# Antibody replacements at the surface of a UvrD-like helicase domain

The starting design was an antibody Fv directed at a UvrD-like helicase C-terminal domain-containing protein from Paenibacillus.

Starting design: VH: DVKLVESGGGLVKLGGSLKLSCAASGFTFSSYDMSWVRQTPEKRLELVAVILADLKYDYYPDTVKGRFTISRDNAQNTLYLQMSSLKSEDTALYYCARSGEESASALDYWGQGTTLTVSS VL: DVVMTQTPLSLPVSLGDQASISCRSSQSLLSFSGNNRLHWYLQKPGQSPKLLIYKVSDRFSGVPDRFSGSGSGTDFTLKISRVEAEDLGVYFCSQSLFMTSTFGGGTKLEIK

Target, possibly a single domain of the protein: MALESPNEFIVLDTFFVQGRGFVFCTTLPEEYEGKISVYNELVFDNHEKYTVIAIERARSSIGLSRNIGILIRGDLKQDKSFYYKKKFKII

Predicted starting complex, target first:
């Protein structure tokens, strides 16, 4: 069975980091084949777009974490709670 | 037991190109994010590039973006830095470094470095 | 870019003295994960840098307990309780937020 969403990300949480801006937390899919670069775009199902500025890994107790935070340019267009479980692609 | 060995440095003319290599051993290379860091003649340390273990994100500071490309070959346990359009300010000792598992992206092991000299 | 400022630039000591090195960042180093992403490296003469302390206060493997780190936000300190000859060299602080590491200018620990 093909994996249902190898290039689809899901927002697990949203933070504001003082001095930096808004961060979408997500898990890097195990079979993700694309490459993320600064200035790629996050594109949500509702057609909202955000620009990638930077990425950070969350620390885990065992090895390399697949949980990442994506720092985006600018403000959110919705309340932080809106984004929980929303899906996006990176282009 | 962790070992990182850089190679490929040398003397290059302004505007030239050079590719650095870093041979890794003593750890599961494919599981670690890797970086290039340079030390200038003034002894300042500058991050040059970062590549994720799973090859999903590369980072470059503005000083080298568009001119340098980091890459890795996980089957050969080798990290690379392709440099082009070299400038005099690129003259430095170039280190390969590993991000530690527990260290929040601190660089836990460094190689001995390889020297690039850019001449006019 | 996050600017890291170390003081002093040179720190002459006698063996057995306590040494203290300050590092200040231009922005908070607190990550979204709750850790301050501040690290210390020692570069001994003729060697590459080596990790001493990560996440402000965690000693890297093999680092003696006479090294301790403290601080939060933008102000951080490395202390050496009793300087030994093997501790001489240049100390660098560094931040690693969003994998965009920057380094302080270094503090040279040397014998008076």
């Amino acid at each position: 069975m093909a994996l249902e969403s190898p290039n689809e990300f899901i927002v697990l949480d949203t933070f504001f980091v003082q001095g930096r801006g808004f961060v979408f937390c997500t898990t890097l899919p195990e079979e993700y084949e694309g490459k993320i670069s600064v200035y790629n775009e996050l594109v949500f199902d509702n057609h909202e777009k955000y620009t990638v500025i930077a990425i950070e890994r969350a620390r885990s107790s065992i090895g390399l974490s697949r949980n990442i935070g994506i720092l985006i340019r600018g403000d959110l267009k919705q309340d932080k709670s809106f984004y929980y479980k929303k899906k996006f692609k990176i282009i | 037991d962790v070992k990182l060995v850089e190679s490929g440095g040398g003397l290059v003319k302004l505007g030239g190109s050079l590719k650095l290599s870093c041979a890794a051993s003593g750890f599961t290379f494919s599981s670690y994010d890797m970086s290039w860091v340079r030390q200038t003649p003034e002894k300042r340390l500058e991050l040059v590039a970062v590549i994720l273990a799973d090859l999903k994100y590369d980072y470059y500071p503005d000083t080298v973006k568009g001119r340098f490309t980091i890459s890795r070959d996980n089957a050969q346990n080798t990290l690379y830095l392709q440099m082009s359009s070299l400038k005099s300010e690129d003259t430095a000792l170039y280190y390969c470094a590993r991000s530690g598992e527990e260290s929040a992206s601190a660089l836990d092991y460094w190689g001995q470095g390889t020297t690039l000299t850019v001449s006019s | 870019d996050v600017v890291m400022t170390q003081t002093p630039l040179s720190l002459p000591v006698s063996l057995g003295d306590q040494a203290s090195i300050s590092c200040r960042s231009s922005q908070s180093l607190l990550s979204f994960s709750g850790n301050n992403r501040l690290h210390w490296y020692l570069q001994k003469p003729g060697q590459s840098p080596k990790l001493l302390i990560y996440k402000v206060s965690d000693r890297f493997s093999g680092v003696p307990d006479r090294f301790s780190g403290s601080g939060s936000g933008t102000d951080f300190t490395l202390k050496i309780s009793r300087v030994e000859a093997e501790d001489l060299g240049v100390y660098f602080c560094s931040q690693s937020l969003f994998m965009t590491s920057t380094f302080g200018g270094g503090t040279k620990l040397e014998i008076k």

Residues are numbered sequentially along each chain, and antibody residues are marked VH or VL. The Fv sat across the target strand running from I53 to R57. VL F32 and F98 lay against the sheet, VL R37 paired with target E56, and VH D33 and D54 paired with target R57. Alongside, VH K56, Y57 and D58 met the target loop around K35 and I36.

All structures and outcomes here were computed, and none was checked by experiment. Each mutant was compared with its parent, the best design up to that point.

## VH A to P at position 53

VH A53 only grazed target R57 and L64. With proline there, predicted affinity was much lower, and the complex could not be modelled reliably. Proline restricts the backbone and lacks an amide hydrogen, so it may have distorted this contact-rich loop.

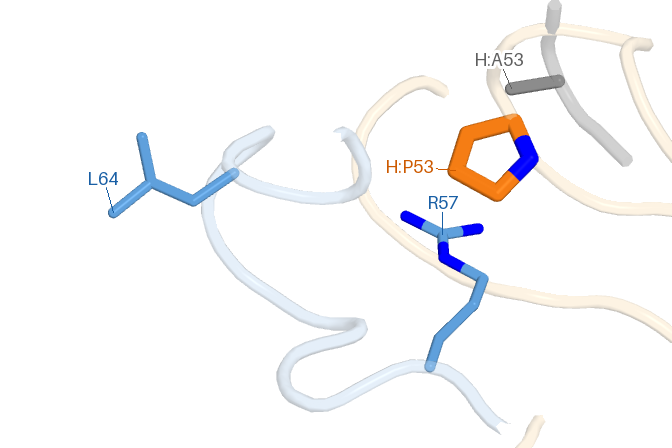
VH A to P at position 53 near target R57 and L64, with the old side chain gray, the new one orange and target residues blue. Here and below, any dashes link polar atoms that lie close in one sampled model; the text follows the consensus of the predictions, so the two can differ.

## VH Y to M at position 57

VH Y57 rested against target I36 and I55. Methionine lowered predicted affinity and left the binding geometry uncertain. A flexible chain, although hydrophobic, probably substituted poorly for a flat ring.

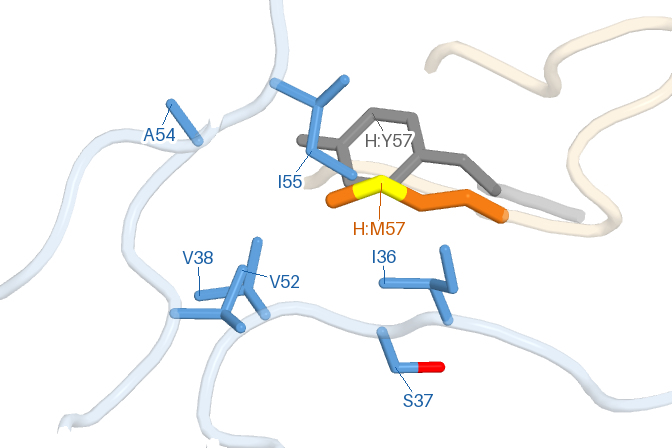
VH Y to M at position 57, with target I36 and I55.

## VL F to L at position 98

VL F98 nestled among target R20, V23, A54, I55, E56 and L71, its backbone hydrogen-bonded to E56. The leucine mutant had far lower predicted affinity and no dependable placement. Leucine may have been too small to fill the site.

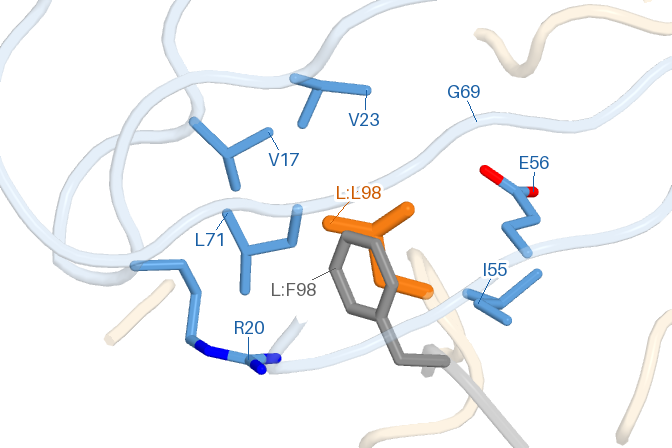
VL F to L at position 98, among target V23, I55 and L71.

## VL F to Y at position 98

This replacement added a hydroxyl to the same ring, beside target V23 and L71. Predicted affinity fell sharply. No trustworthy arrangement emerged, but a snug, largely nonpolar site would plausibly resist an extra polar group.

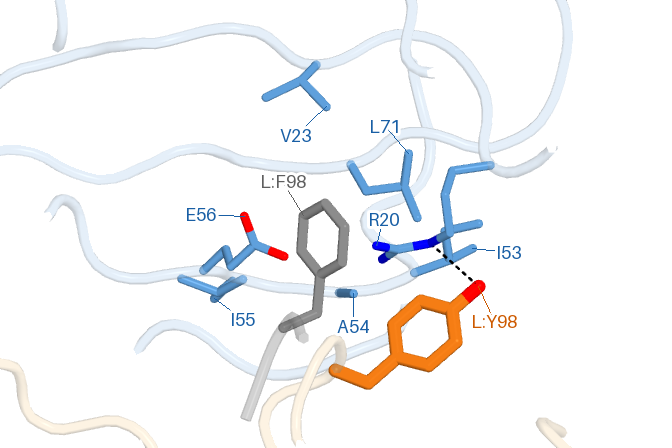
VL F to Y at position 98, among target R20, V23 and L71.

## VH L to E at position 55 and VL S to Q at position 33

VH L55 brushed target K35, while VL S33 scarcely reached target A58 and R59. Together the replacements gave higher predicted affinity, and this mutant became the parent.

VH E55 remained peripheral, whereas VL Q33 lay against target A58 and hydrogen-bonded to the R59 backbone. VL F32 exchanged target C25 for V23, and VH D54 lost its salt bridge to target R57. The new hydrogen bond may have helped, but neither replacement was tested alone.

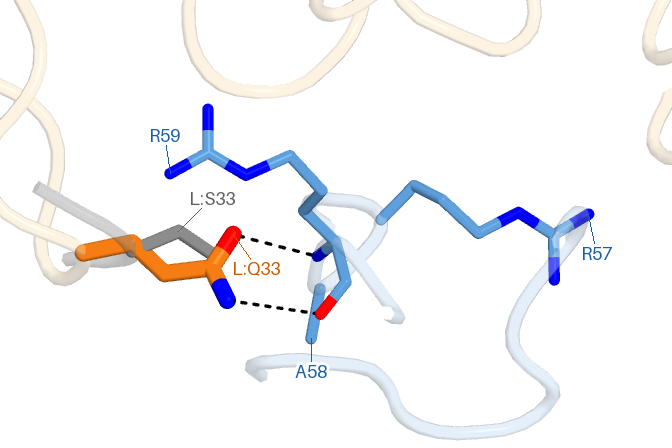
VL S to Q at position 33, beside target A58 and R59.

## VL R to A at position 37 and VL F to L at position 98

VL R37 formed a salt bridge with target E56, and VL F98 occupied the site around target V23. Predicted affinity was far lower for this pair, with no reliable model of the contacts. The leucine had already been costly alone, so alanine's share was unclear.

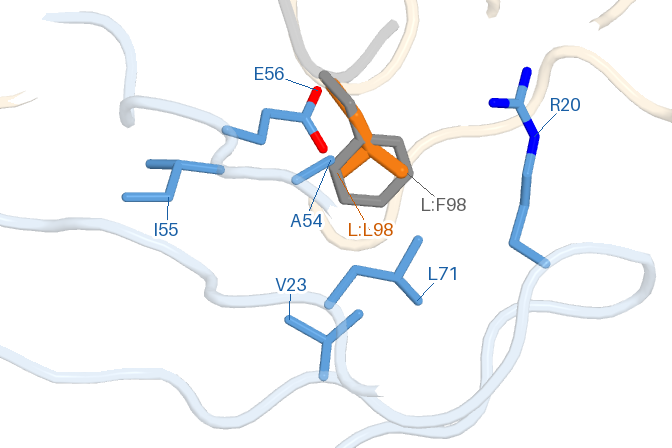
VL F to L at position 98, with target V23, E56 and L71.

## VH E to Y at position 55 and VL L to R at position 97

VH E55 skimmed target K35, and VL L97 leaned on target R20. The mutant came out lower in predicted affinity. VH Y55 stayed marginal, while VL R97 put a positive charge beside target R20. Repulsion may have outweighed gains elsewhere, including the restored bridge from VH D54 to target R57, though the replacements' effects could not be separated.

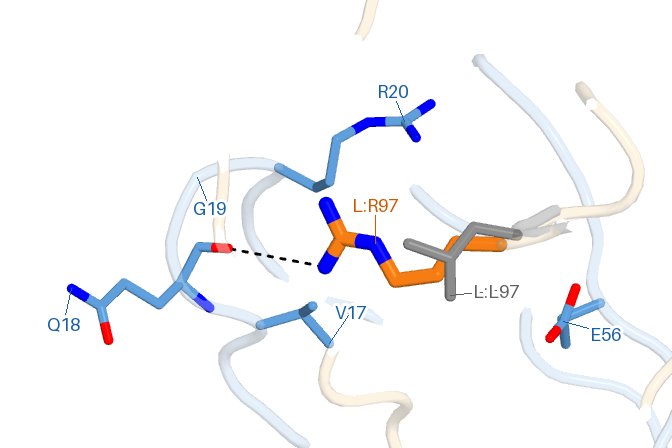
VL L to R at position 97, near target R20.

## VL R to S at position 37

VL R37 lay along target E56 and paired with its charge. Serine left predicted affinity about the same, and the parent was kept. The short side chain hardly reached E56, suggesting that the salt bridge had contributed little overall. Such bridges often only just repay the cost of shedding water.

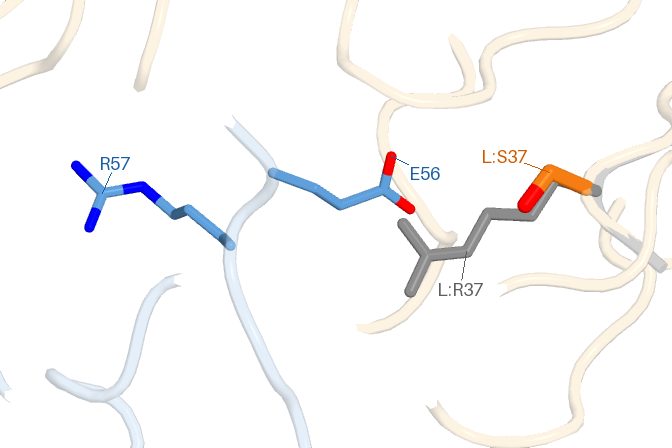
VL R to S at position 37, with target E56 and R57.

## VL Q to Y at position 33

VL Q33 touched target A58 and hydrogen-bonded to the R59 backbone. Predicted affinity dropped with tyrosine. The ring spread over target E56, R57 and A58, but the hydrogen bond vanished and VL F32 lost touch with target G69. Broader packing apparently did not compensate.

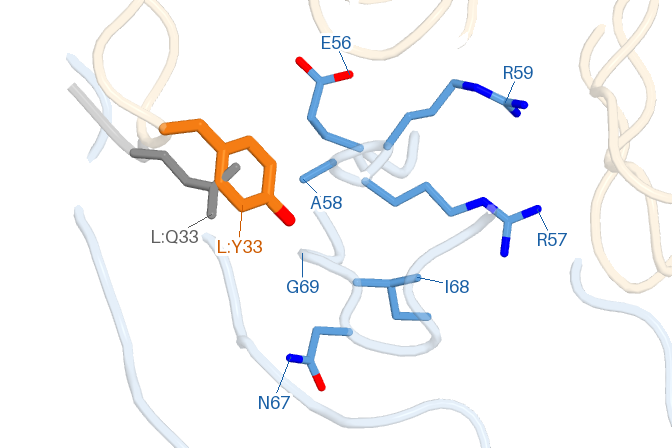
VL Q to Y at position 33, near target E56 through R59.

## VH Y to L at position 57

Leucine replaced the VH ring that covered target I36 and I55. The result was much lower predicted affinity and an unresolved binding mode. As with methionine, hydrophobic character alone seemed insufficient.

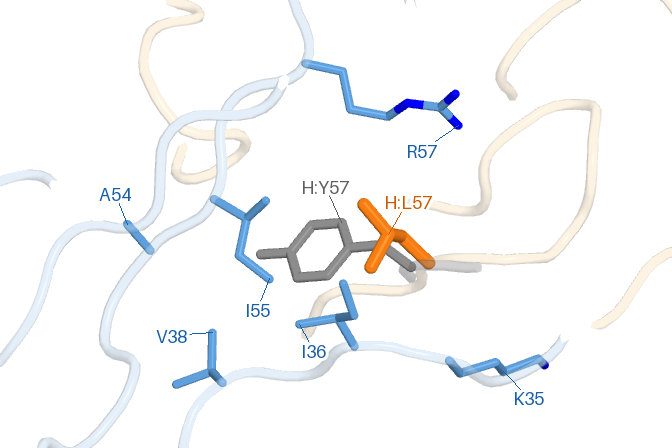
VH Y to L at position 57, with target I36 and I55.

## VL K to Y at position 55

VL K55 had no consistent contact with the target. Tyrosine raised predicted affinity and was carried forward. Its ring settled against target R59, which also gained a salt bridge to VL D58. Removing a positive charge and offering an aromatic face probably made this region more hospitable to the arginine.

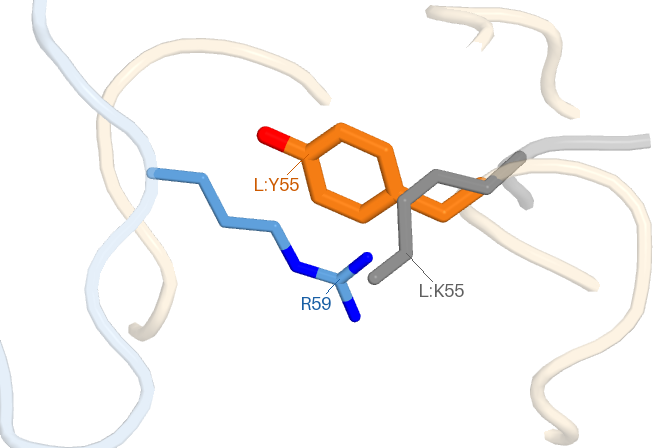
VL K to Y at position 55, beside target R59.

## VL M to Y at position 99

VL M99 rested on target R57. Predicted affinity was lower after the replacement. The tyrosine touched target I55 and E56 and hydrogen-bonded to R57, but VH D33 and L52 lost their packing against that arginine. The bulky ring may have disturbed its neighbours' contacts.

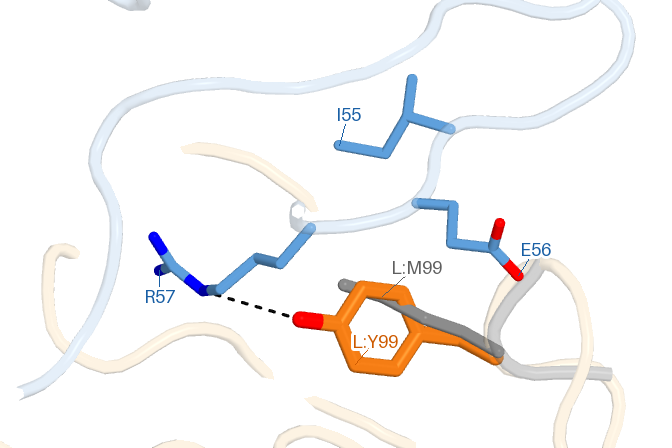
VL M to Y at position 99, with target I55, E56 and R57.

## VL Y to D at position 55 and VL F to I at position 98

VL Y55 supported target R59, and VL F98 filled the site by target V23 and L71. Replacing both brought a steep fall in predicted affinity, and the Fv could not be placed with confidence. Losing F98 could have sufficed, given the earlier mutants, but aspartate's effect was not isolated.

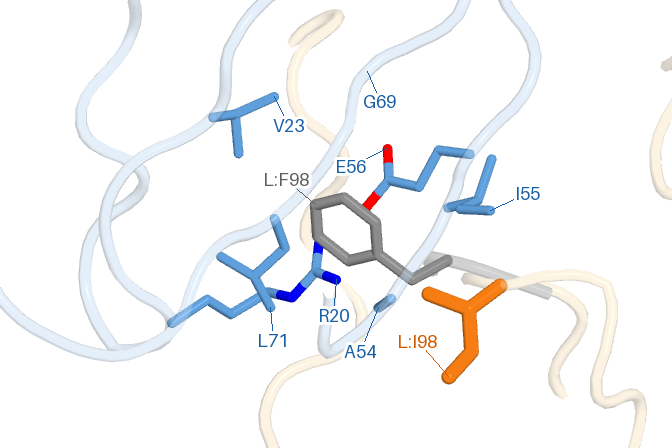
VL F to I at position 98, among target V23, I55 and L71.

## VH D to V at position 54

In this parent, VH D54 formed a salt bridge with target R66. Valine gave lower predicted affinity. It made only glancing contact with target L28, and the cost may have come from the lost charge or from a branched side chain altering the loop.

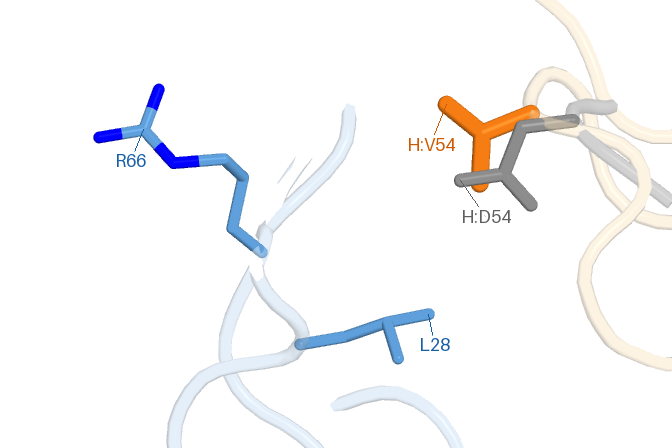
VH D to V at position 54, near target L28 and R66.

## VH D to E at position 58

VH D58 paired with target K35. Predicted affinity was essentially unchanged with glutamate, so the parent stayed. The longer acid kept the bridge and added packing against K35. VH D54 also lost its bridge to target R66, which suggested that this bridge alone did not explain the valine result.

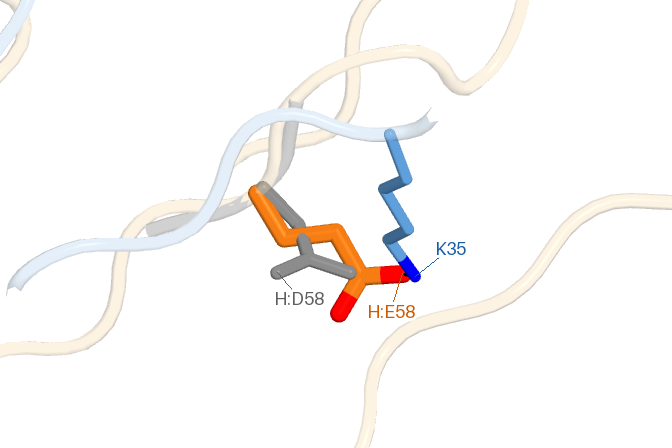
VH D to E at position 58, beside target K35.

## VH Y to N at position 57

Here a small amide replaced the VH ring lying on target I36 and I55. Predicted affinity was far lower. Asparagine only grazed target L28 and G34, and the interface shifted, breaking the bridge from VH D33 to target R57. Taken with methionine and leucine, this suggested that the ring helped to position the Fv.

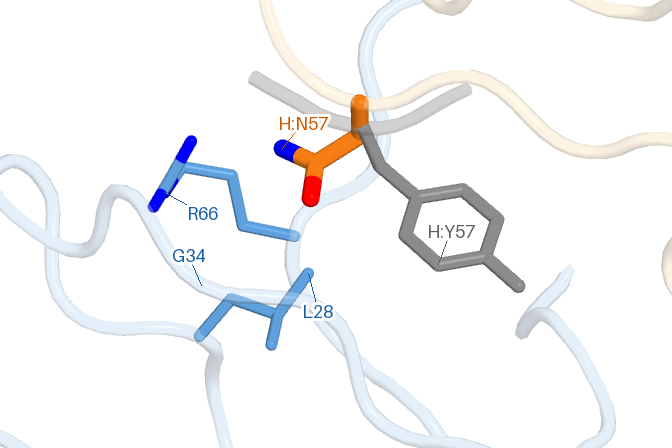
VH Y to N at position 57 near target L28 and G34, with the old binder superimposed on the new pose.

## VL Q to D at position 33

VL Q33 contacted target A58 and R59, with a hydrogen bond to the R59 backbone. Aspartate brought higher predicted affinity, making this mutant the parent.

The A58 contact and backbone bond persisted, while new hydrogen bonds joined VL S31 to target E56 and VL N35 to target R59. VL F32 also reached target I68, although some packing on target R57 was lost. A shorter, negative side chain may have seated the loop better beside the target's arginines.

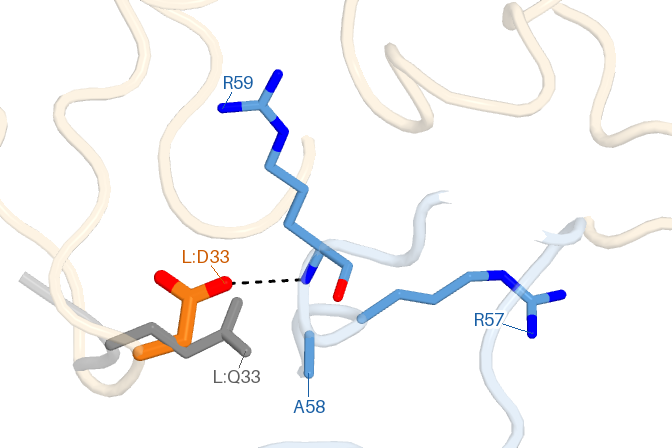
VL Q to D at position 33, with target R57, A58 and R59.

## VH D to M at position 33 and VL R to Y at position 37

VH D33 bridged to target R57 and touched L64, while VL R37 bridged to target E56 and hydrogen-bonded to the R57 backbone. The double mutant had much lower predicted affinity. Tyrosine preserved the backbone bond and packing on E56, but methionine scarcely met R57, and both salt bridges disappeared. Since VL position 37 had tolerated serine, losing VH D33 was a plausible cause, though it was never tested alone.

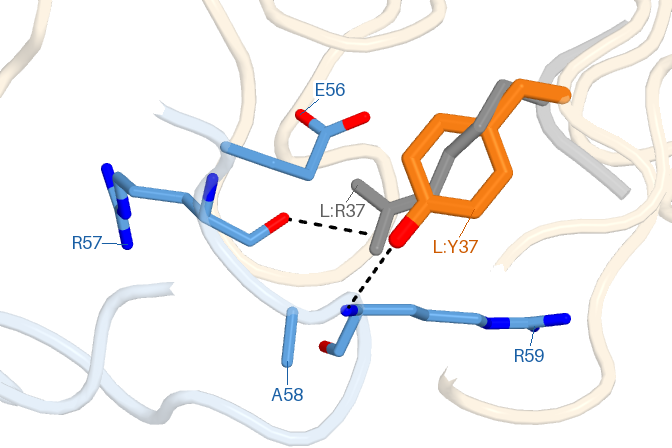
VL R to Y at position 37, near target E56 and R57.

## The resulting design

The best design carried VH L to E at position 55, VL S to D at position 33 (by way of Q), and VL K to Y at position 55. Its predicted affinity was far higher than the starting design's, and its interface was modelled with confidence.

Final design: VH: DVKLVESGGGLVKLGGSLKLSCAASGFTFSSYDMSWVRQTPEKRLELVAVILADEKYDYYPDTVKGRFTISRDNAQNTLYLQMSSLKSEDTALYYCARSGEESASALDYWGQGTTLTVSS VL: DVVMTQTPLSLPVSLGDQASISCRSSQSLLSFDGNNRLHWYLQKPGQSPKLLIYYVSDRFSGVPDRFSGSGSGTDFTLKISRVEAEDLGVYFCSQSLFMTSTFGGGTKLEIK

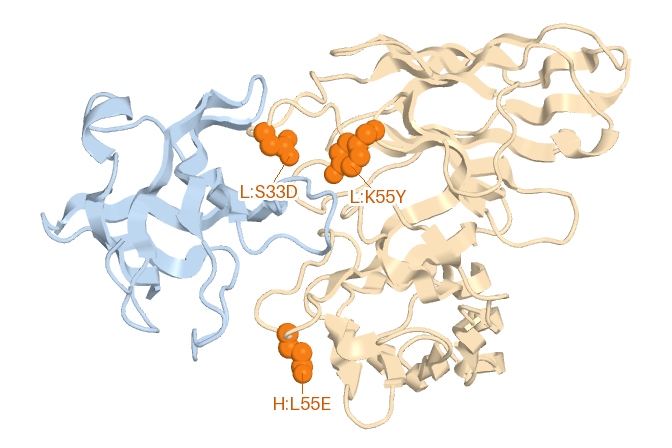
The whole final complex, with the target pale blue, the binder pale orange and side chains that differ from the start shown as orange spheres.

## What this target wants from a binder

The predictions favored aromatic anchors: phenylalanine at VL 98 against target V23 and L71, and tyrosine at VH 57 against target I36 and I55. Every replacement tried at either position lowered predicted affinity. VL F32 also packed broadly, but was never varied.

Around target R59, they favored tyrosine at VL 55 and a short, acidic hydrogen-bond partner at VL 33. Acids also appeared to suit VH 33, 54 and 58, near the target's basic residues, whereas the salt bridge from VL 37 seemed dispensable.

The predictions argued against proline at VH 53, bulky rings at VL 33 or 99 and, less certainly, a positive charge at VL 97 facing target R20. Extra contacts tended to be favored only when the existing anchors and hydrogen bonds stayed in place.